The starting design is a nanobody (VHH) modelled against Staphostatin B from Staphylococcus. Its CDR3 lies across several target strands, while CDR1, CDR2 and part of the framework hold an adjoining loop. All structures and outcomes here come from computation, not experiment.

Target sequence: MDKININVKYLESLSKAEEELLNHFKGEWISQDDSLSVNIRILFAEPSDLEDIYDIKTISTTDNELTLSQTSTQDFVVCLKKKDLQHISYEVMDIEGIGSSKPYLLEKG

Starting nanobody: QVQLQESGGGLVQAGGSLRLSCAASGSTISSLSVGWYRQAPGKQREFVAISFDGIIQYAGSVKGRFTISRDNAKNTVYLQMNSLEPEDTAVYYCNVIDPYGAYWGQGTQVTVSA

Folding the sequences together gives this model.
């Protein structure tokens, strides 16, 4: 099982609806075949030693979508979409947004 | 974790052909999204071709002239470029996308003279 940790920097400027969407993504998410685990956390204070730190690039409550760019590198974007209360999709896209991995359907772990 | 090395670029006259290679190491790429992108001087990097899960797509400007392929036994991606035009002059980059991120090679220069 591949394990991915995503540490998202909190933004104080988010609306209530945007915070609810961000909070939906928190926690452990596991692919149907158990090959991938994605763990998403929100950081309210920055310890300088953490890896896998991401900035919110876009958040859309109308599209139920969150895009993240890694703070240490700008080579790709992570795209998260809420599908329902128990499912999200996880996709890695190039920085230009043209090519992408296949979307991974993840279930709340 | 994936390292990519492009080769096969060079100088070629219009109408000519080149085959680019991208050797991957550090991980097997057989099940991953692989692609080719290019960047001409003063322009943004643009999509050329992508291959994943039995699906192949090309940019409209290269469709019918370029062919992406892979050799999983050699862990290598290819771009066959035929009927080259001066407008194809660019640095060509190989790209691999996995659940951890996107990986890029250093690029190989292709120059097409009139």
């Amino acid at each position: 099982m591949d394990k991915i940790n995503i540490n998202v920097k909190y933004l104080e400027s988010l609306s209530k609806a945007e915070e609810e969407l961000l909070n939906h993504f928190k926690g452990e998410w596991i692919s149907q075949d158990d090959s991938l685990s994605v763990n998403i956390r929100i950081l309210f204070a920055e310890p300088s030693d953490l890896e896998d730190i991401y900035d919110i690039k876009t958040i859309s409550t109308t599209d139920n979508e969150l895009t993240l760019s890694q703070t240490s590198t700008q080579d790709f974007v992570v795209c998260l979409k809420k599908k329902d209360l128990q499912h999200i999709s996880y996709e890695v896209m190039d920085i230009e947004g043209i090519g992408s991995s296949k979307p991974y359907l993840l279930e709340k772990g | 974790q994936v390292q990519l090395q492009e080769s096969g670029g060079g100088l070629v006259q219009a109408g000519g052909s080149l085959r680019l290679s991208c050797a991957a190491s550090g991980s097997t790429i057989s099940s991953l999204s692989v692609g080719w992108y290019r960047q001409a001087p003063g322009k943004q990097r643009e999509f050329v071709a992508i291959s994943f899960d039995g699906i192949i797509q090309y940019a409209g400007s290269v469709k019918g002239r370029f062919t992406i392929s892979r050799d999983n036994a050699k862990n290598t991606v290819y771009l066959q470029m035929n009927s080259l035009e001066p407008e194809d002059t660019a640095v060509y980059y190989c790209n691999v996308i996995d659940p951890y991120g996107a990986y890029w090679g250093q690029g190989t220069q292709v120059t097409v003279s009139a």

Numbering is sequential along each chain, with no antibody scheme. In CDR3, I97 rests on target V92, G99, S100 and S101. Binder P99 lies against target L36 and Y104, and its backbone hydrogen-bonds to target Y90. Binder Y100 covers target D2 and I4, with hydrogen bonds to D2 and the backbone of target K3.

Around the loop, binder S33 hydrogen-bonds to the target S100 backbone, and binder Y37 to target D94 and the G99 backbone. Binder F47, I50 and F52 touch target I98, G99 and K102, respectively. Each trial is compared with the reference, the best design so far.

## Trial 1: S33T+D98N

S33T+D98N ranks better and becomes the reference. T33 keeps serine's hydrogen bond to the target S100 backbone, bonds to the S101 backbone too, and sits against S100. Binder residue 98 remains marginal. Binder A102 gains contact with target D94, while binder I50 leaves target G99. Threonine's extra methyl may improve the fit, although this trial cannot separate the substitutions.

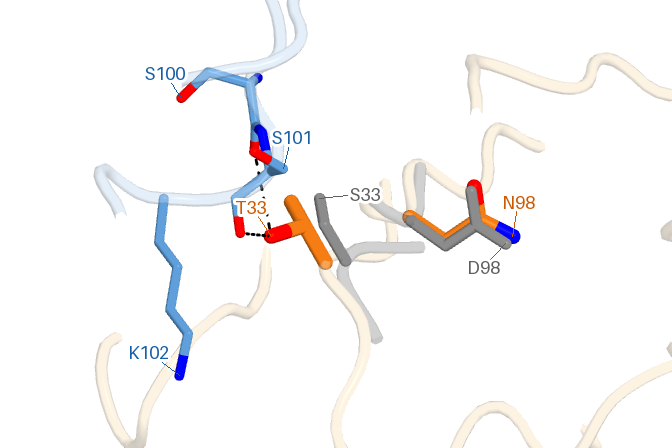
S33T+D98N beside target S100, S101 and K102, with old side chains gray, new ones orange and target residues blue. Dashes in these pictures mark polar contacts in a single prediction; the text follows the consensus of the predictions, so the two can differ.

## Trial 2: T33N+I97P+Y100F

T33N+I97P+Y100F ranks far worse. No reliable pose emerges, so the new contacts are unknown. Binder T33 and I97 both hold the target loop in the reference. Proline, which constrains the backbone and has less reach than isoleucine, is a plausible but unproven cause.

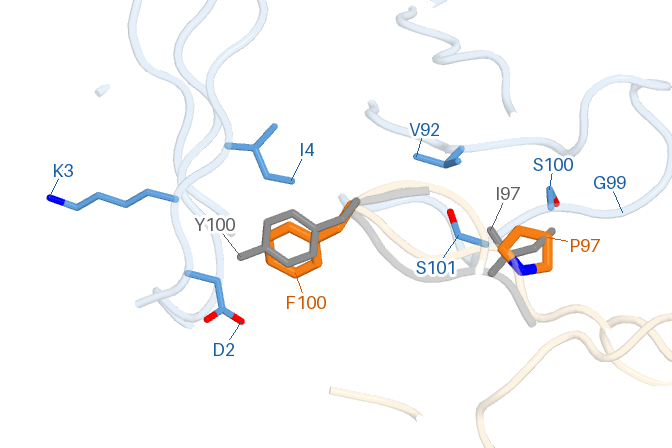
I97P+Y100F with target D2, I4, V92 and G99 to S101.

## Trial 3: P99I

P99I leaves the ranking about the same, and the reference keeps proline. Isoleucine preserves the backbone bond to target Y90 and the contact with Y104, and also reaches target I4 and L36. Other contacts shift: binder D53 gains a salt bridge to target K102, while binder Y100 loses its bond to target K3. The gains and losses may cancel.

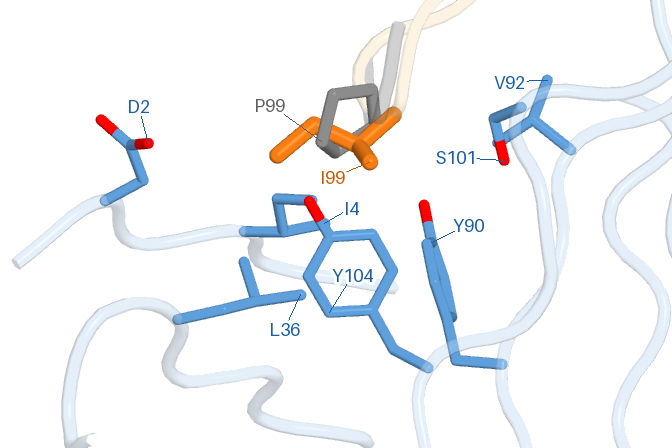
P99I among target I4, L36, Y90 and Y104.

## Trial 4: F52L+I97A+Y100T

With F52L+I97A+Y100T, the modelled interaction gets much weaker, and the binder cannot be placed with confidence. F52 has no stable contact in the reference, but I97 and Y100 cover the target around V92 and I4. Shrinking both probably gives up useful nonpolar packing.

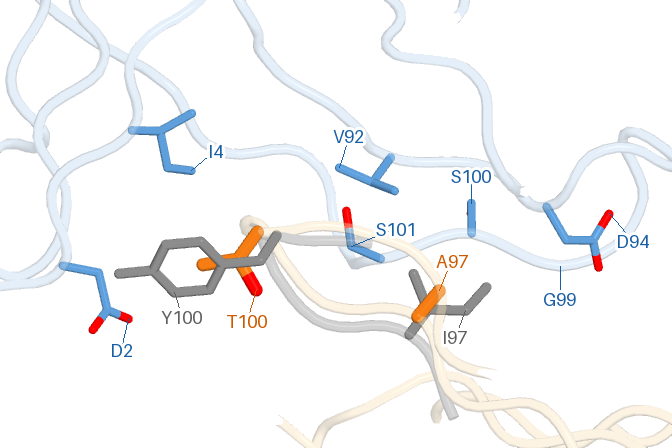
I97A+Y100T near target D2, I4, V92 and D94.

## Trial 5: T33A+D53A+G101Y

T33A+D53A+G101Y ranks far worse and yields no dependable pose. Alanine lacks the hydroxyl that T33 offers the target backbone, and tyrosine may be too large where binder G101 grazes target F76 and V92. Either could matter, whereas binder D53 has no steady contact to lose in this reference.

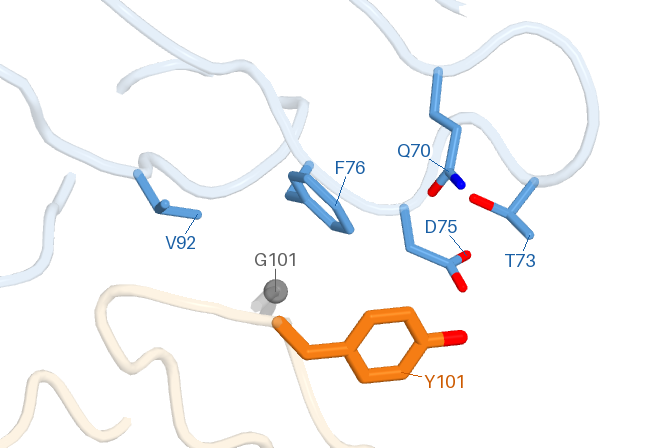
G101Y with target Q70, T73, D75, F76 and V92.

## Trial 6: L32D

L32D makes the modelled interaction much stronger and joins the reference. Neither leucine nor aspartate touches the target consistently, so direct contacts do not explain the gain. Other residues do close in on target K102: binder S31 bonds to it through its own backbone, T33 bonds to the lysine's backbone, and F52 leans against it. Aspartate may favor a better CDR1 shape or attract the lysine from a distance.

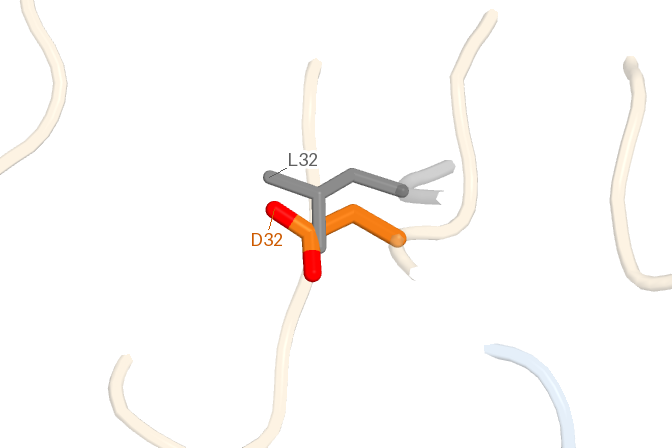
L32D, with no target residue near enough to be drawn.

## Trial 7: S31I+P99F+A102H

S31I+P99F+A102H ranks far worse, with no trustworthy placement. In the reference, the binder S31 backbone bonds to target K102, P99 fits against target I4, L36 and Y104, and A102 meets target D94. Every replacement is larger, so crowding is possible, but its location is unclear.

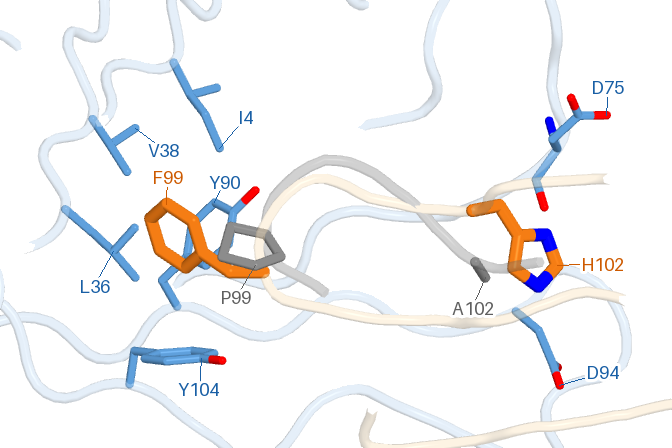
P99F+A102H amid target I4, L36, Y90, D94 and Y104.

## Trial 8: D53Q+G101V

Under D53Q+G101V, the modelled interaction weakens sharply and the pose is uncertain. Neutral glutamine cannot keep the salt bridge that binder D53 now makes with target K102. Valine adds bulk near target F76 and V92 and removes glycine's backbone freedom. CDR3 may need that glycine, though neither of its replacements is tested alone.

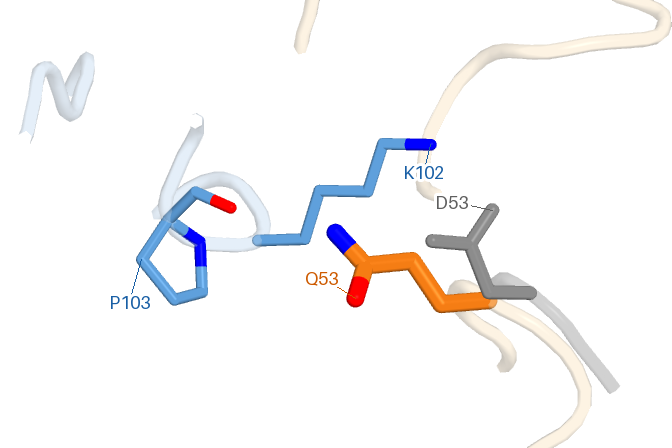
D53Q laid onto the earlier design's pose, beside target K102 and P103.

## Trial 9: S31A+Y100L

S31A+Y100L ranks about level with the reference and is not carried forward. A31 still bonds to target K102, as expected for a bond made by the binder's backbone. L100 keeps contact with target I4 but gives up tyrosine's contacts with D2 and K3. This suggests that the tyrosine's hydrogen bonds contribute little overall.

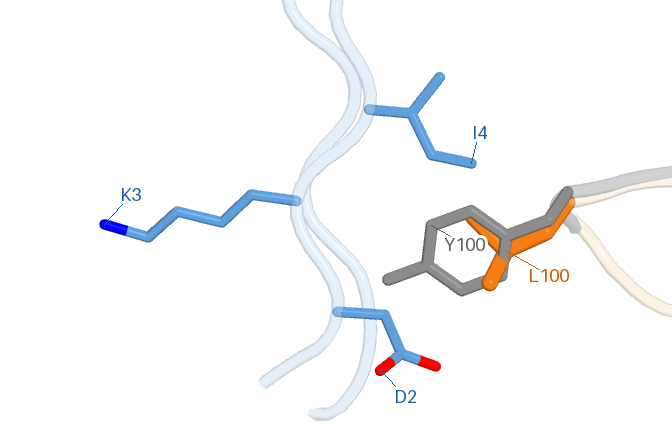
Y100L next to target D2, K3 and I4.

## Trial 10: F52K

F52K strengthens the modelled interaction and is kept. Where phenylalanine rests on target K102, lysine forms a salt bridge with target E91 and a hydrogen bond to S100. The hold on the loop shifts too: binder S31 and T33 release target K102, T33 bonds to the target S100 backbone, and binder Y37 engages target G97 and I98. A long, positive side chain appears to suit the nearby glutamate.

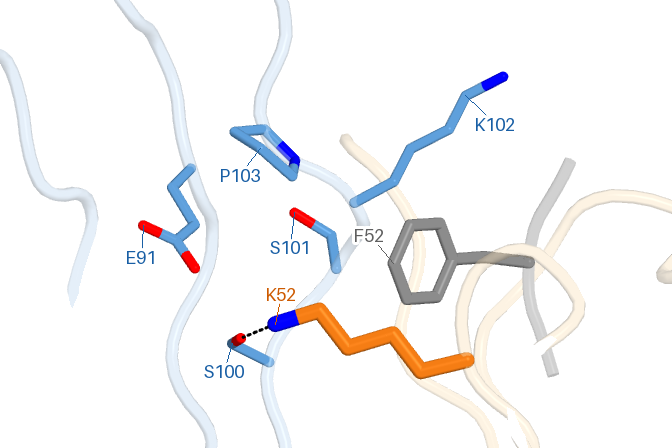
F52K with target E91 and S100 to P103.

## Trial 11: D53E+Q57T

D53E+Q57T ranks worse. Binder residue 53 touches target K102 either way, and residue 57 has no lasting contact, so the substituted sites offer no clear explanation. Elsewhere, binder Y37 trades target G97 and I98 for a bond to target D94, which binder N95 loses. The cost may therefore be indirect.

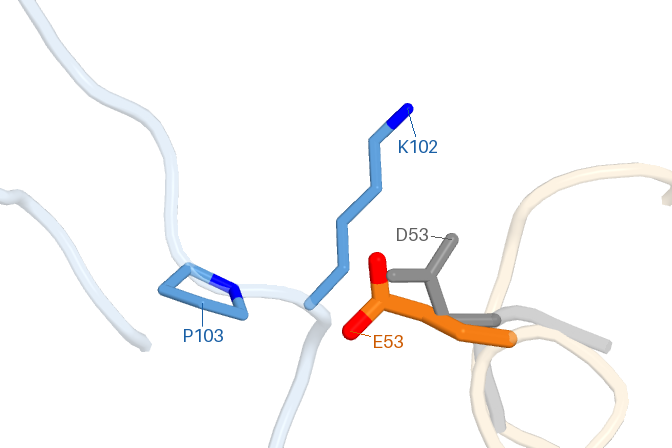
D53E alongside target K102 and P103.

## Trial 12: K52Y+Y100F

K52Y+Y100F makes little difference to the ranking, and the reference stands. Y52 gives up the salt bridge to target E91 and lies on target K102, to which binder S31 and T33 bond again. F100 loses tyrosine's hydrogen bonds but still covers target D2 and I4. Either the aromatic arrangement at 52 is a workable alternative, or the substitutions offset each other.

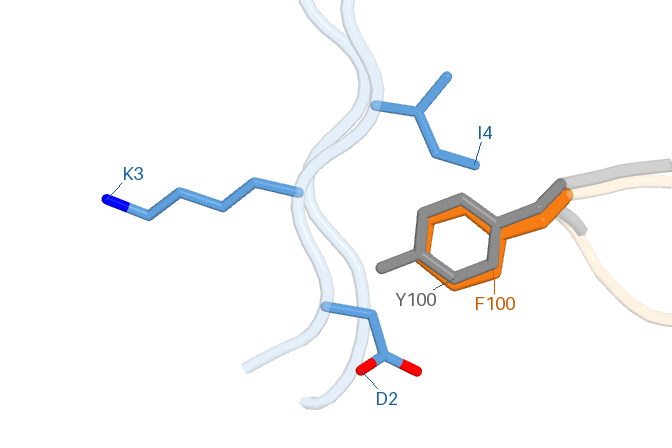
Y100F beside target D2, K3 and I4.

## Trial 13: K52N+I97V

K52N+I97V ranks far worse. The short, neutral N52 loses the salt bridge to target E91 and only brushes target S100 and K102. V97 keeps all of isoleucine's partners, though with a smaller side chain, and binder Y37 leaves target G97 and I98. The visible loss points to position 52, but looser packing at 97 could contribute.

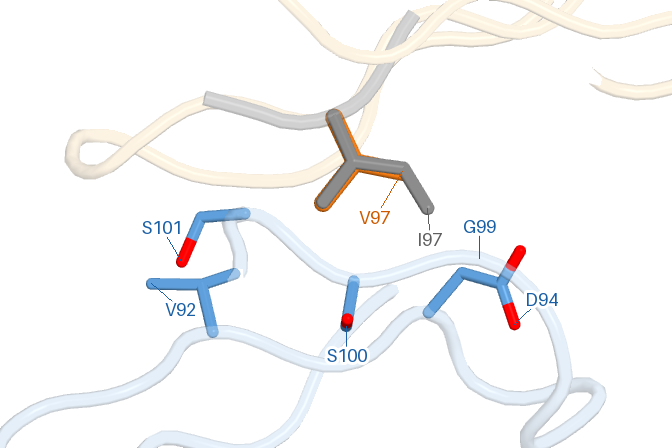
I97V among target V92, D94 and G99 to S101.

## Trial 14: D53E+Y100F+A102P

With D53E+Y100F+A102P, the modelled interaction gets stronger, and all three substitutions enter the reference. E53 stays against target K102, and F100 covers target D2 and I4 without hydrogen bonds. P102 retains alanine's contact with target D94 and adds target F76. Proline's added packing and rigidity offer a reasonable explanation, although no variant isolates it.

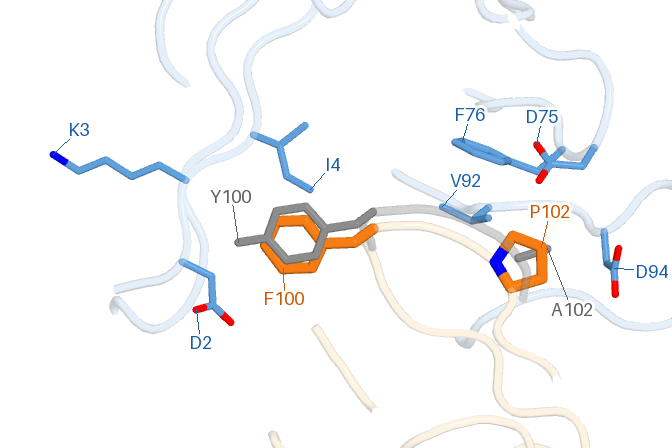
Y100F+A102P with target D2, I4, F76 and D94.

## Trial 15: T33N+N98D+F100L

T33N+N98D+F100L ranks far worse and gives no reliable structure. Asparagine may disturb the fit of binder residue 33 against target S100, while D98 restores a charge at the interface's edge. Leucine at binder position 100 appears tolerated in trial 9, making it a less likely cause.

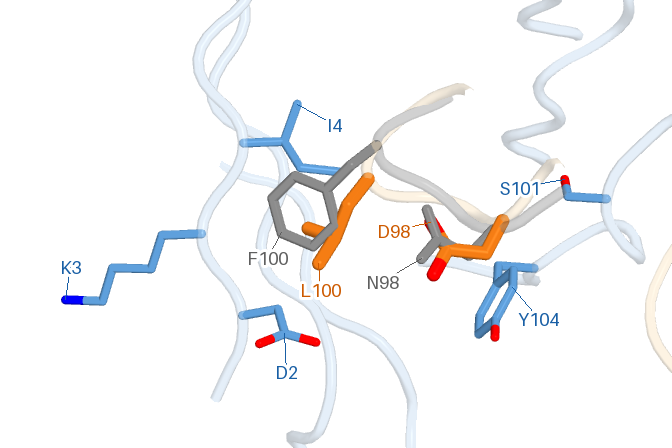
N98D+F100L near target D2, I4, S101 and Y104.

## Trial 16: T33H+K52N+P99Y

The modelled interaction is much weaker with T33H+K52N+P99Y. H33 and N52 both bond to the target S100 backbone, but the salt bridge to target E91 is gone. Y99 keeps proline's partners and extends to target D2 and I4, while binder W104 leaves target E96. Broader contact is no guarantee: the lost charge pair or strain from the larger rings may outweigh it.

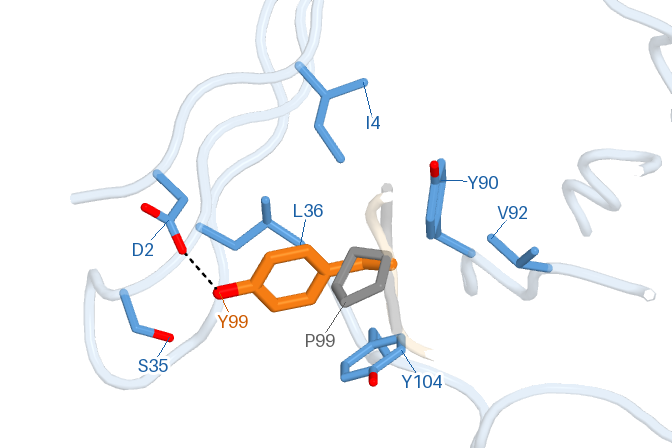
P99Y amid target D2, I4, L36, Y90 and Y104.

## Trial 17: K52R+N95L+P99L

K52R+N95L+P99L ranks far worse, leaving the pose unresolved. Arginine retains the charge that pairs with target E91 but changes its geometry. L95 puts a nonpolar group near acidic target D94, and L99 removes the ring lying on target L36 and Y104. Their effects cannot be told apart.

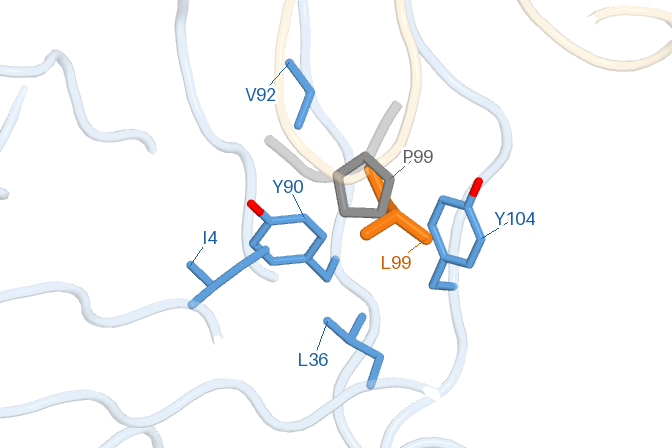
P99L with target I4, L36, Y90, V92 and Y104.

## Trial 18: T33S

T33S alone greatly weakens the modelled interaction. Serine keeps the hydrogen bond to the target S100 backbone but no longer nestles against that residue. Binder Y37 moves from target G97 and I98 to D94, and binder R45 loses its salt bridge with target E96. Only a methyl group is removed, which suggests that it helps seat the whole target loop.

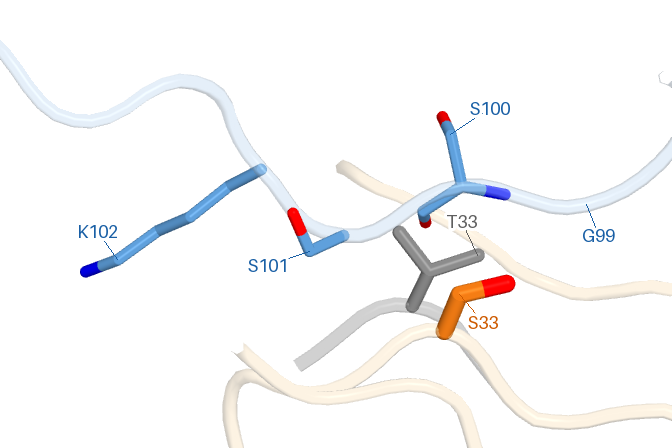
T33S beside target G99, S100, S101 and K102.

## The final design

The best design comes from trial 14 and carries L32D+S33T+F52K+D53E+D98N+Y100F+A102P. It ranks far better than the start, and its interface is predicted with confidence.

Final nanobody: QVQLQESGGGLVQAGGSLRLSCAASGSTISSDTVGWYRQAPGKQREFVAISKEGIIQYAGSVKGRFTISRDNAKNTVYLQMNSLEPEDTAVYYCNVINPFGPYWGQGTQVTVSA

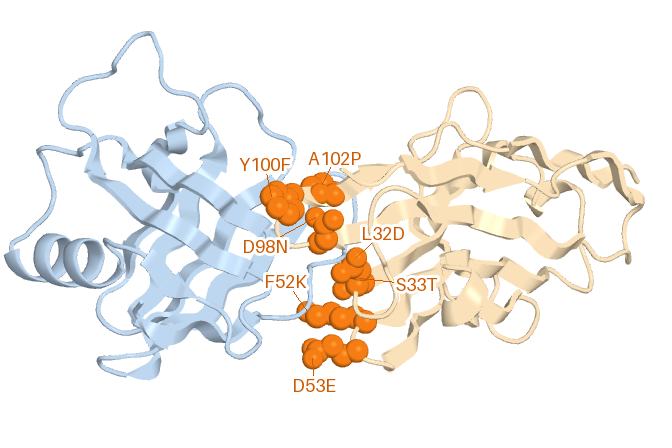
The whole final complex, with the target pale blue, the binder pale orange and side chains that differ from the start as orange spheres.

## What the target wants from a binder

The predictions favor a close hold on the target loop from E96 to K102. Threonine suits binder position 33, offering both a hydrogen bond and packing at target S100. Lysine at 52 reaches target E91 and outranks phenylalanine, though tyrosine may also serve. Aspartate at 32 is strongly preferred to leucine despite making no steady contact. Binder Y37, R45, F47 and W104 cradle target E96 to I98 but are never varied, and binder E53 flanks target K102.

Across the strands, the predictions favor mostly nonpolar CDR3 side chains: isoleucine at 97 between target V92 and the loop, proline or isoleucine at 99 against target L36 and Y104, and an aromatic residue or perhaps leucine at 100 over target I4. Proline at 102 probably helps by reaching target F76.

The clearest thing to avoid is serine at binder position 33. Other replacements of T33, smaller residues at 97, asparagine at 52, aromatic rings or leucine at 99, and larger residues in place of G101 all appear in designs that rank far worse. Because they occur only in combinations, those cautions are less certain.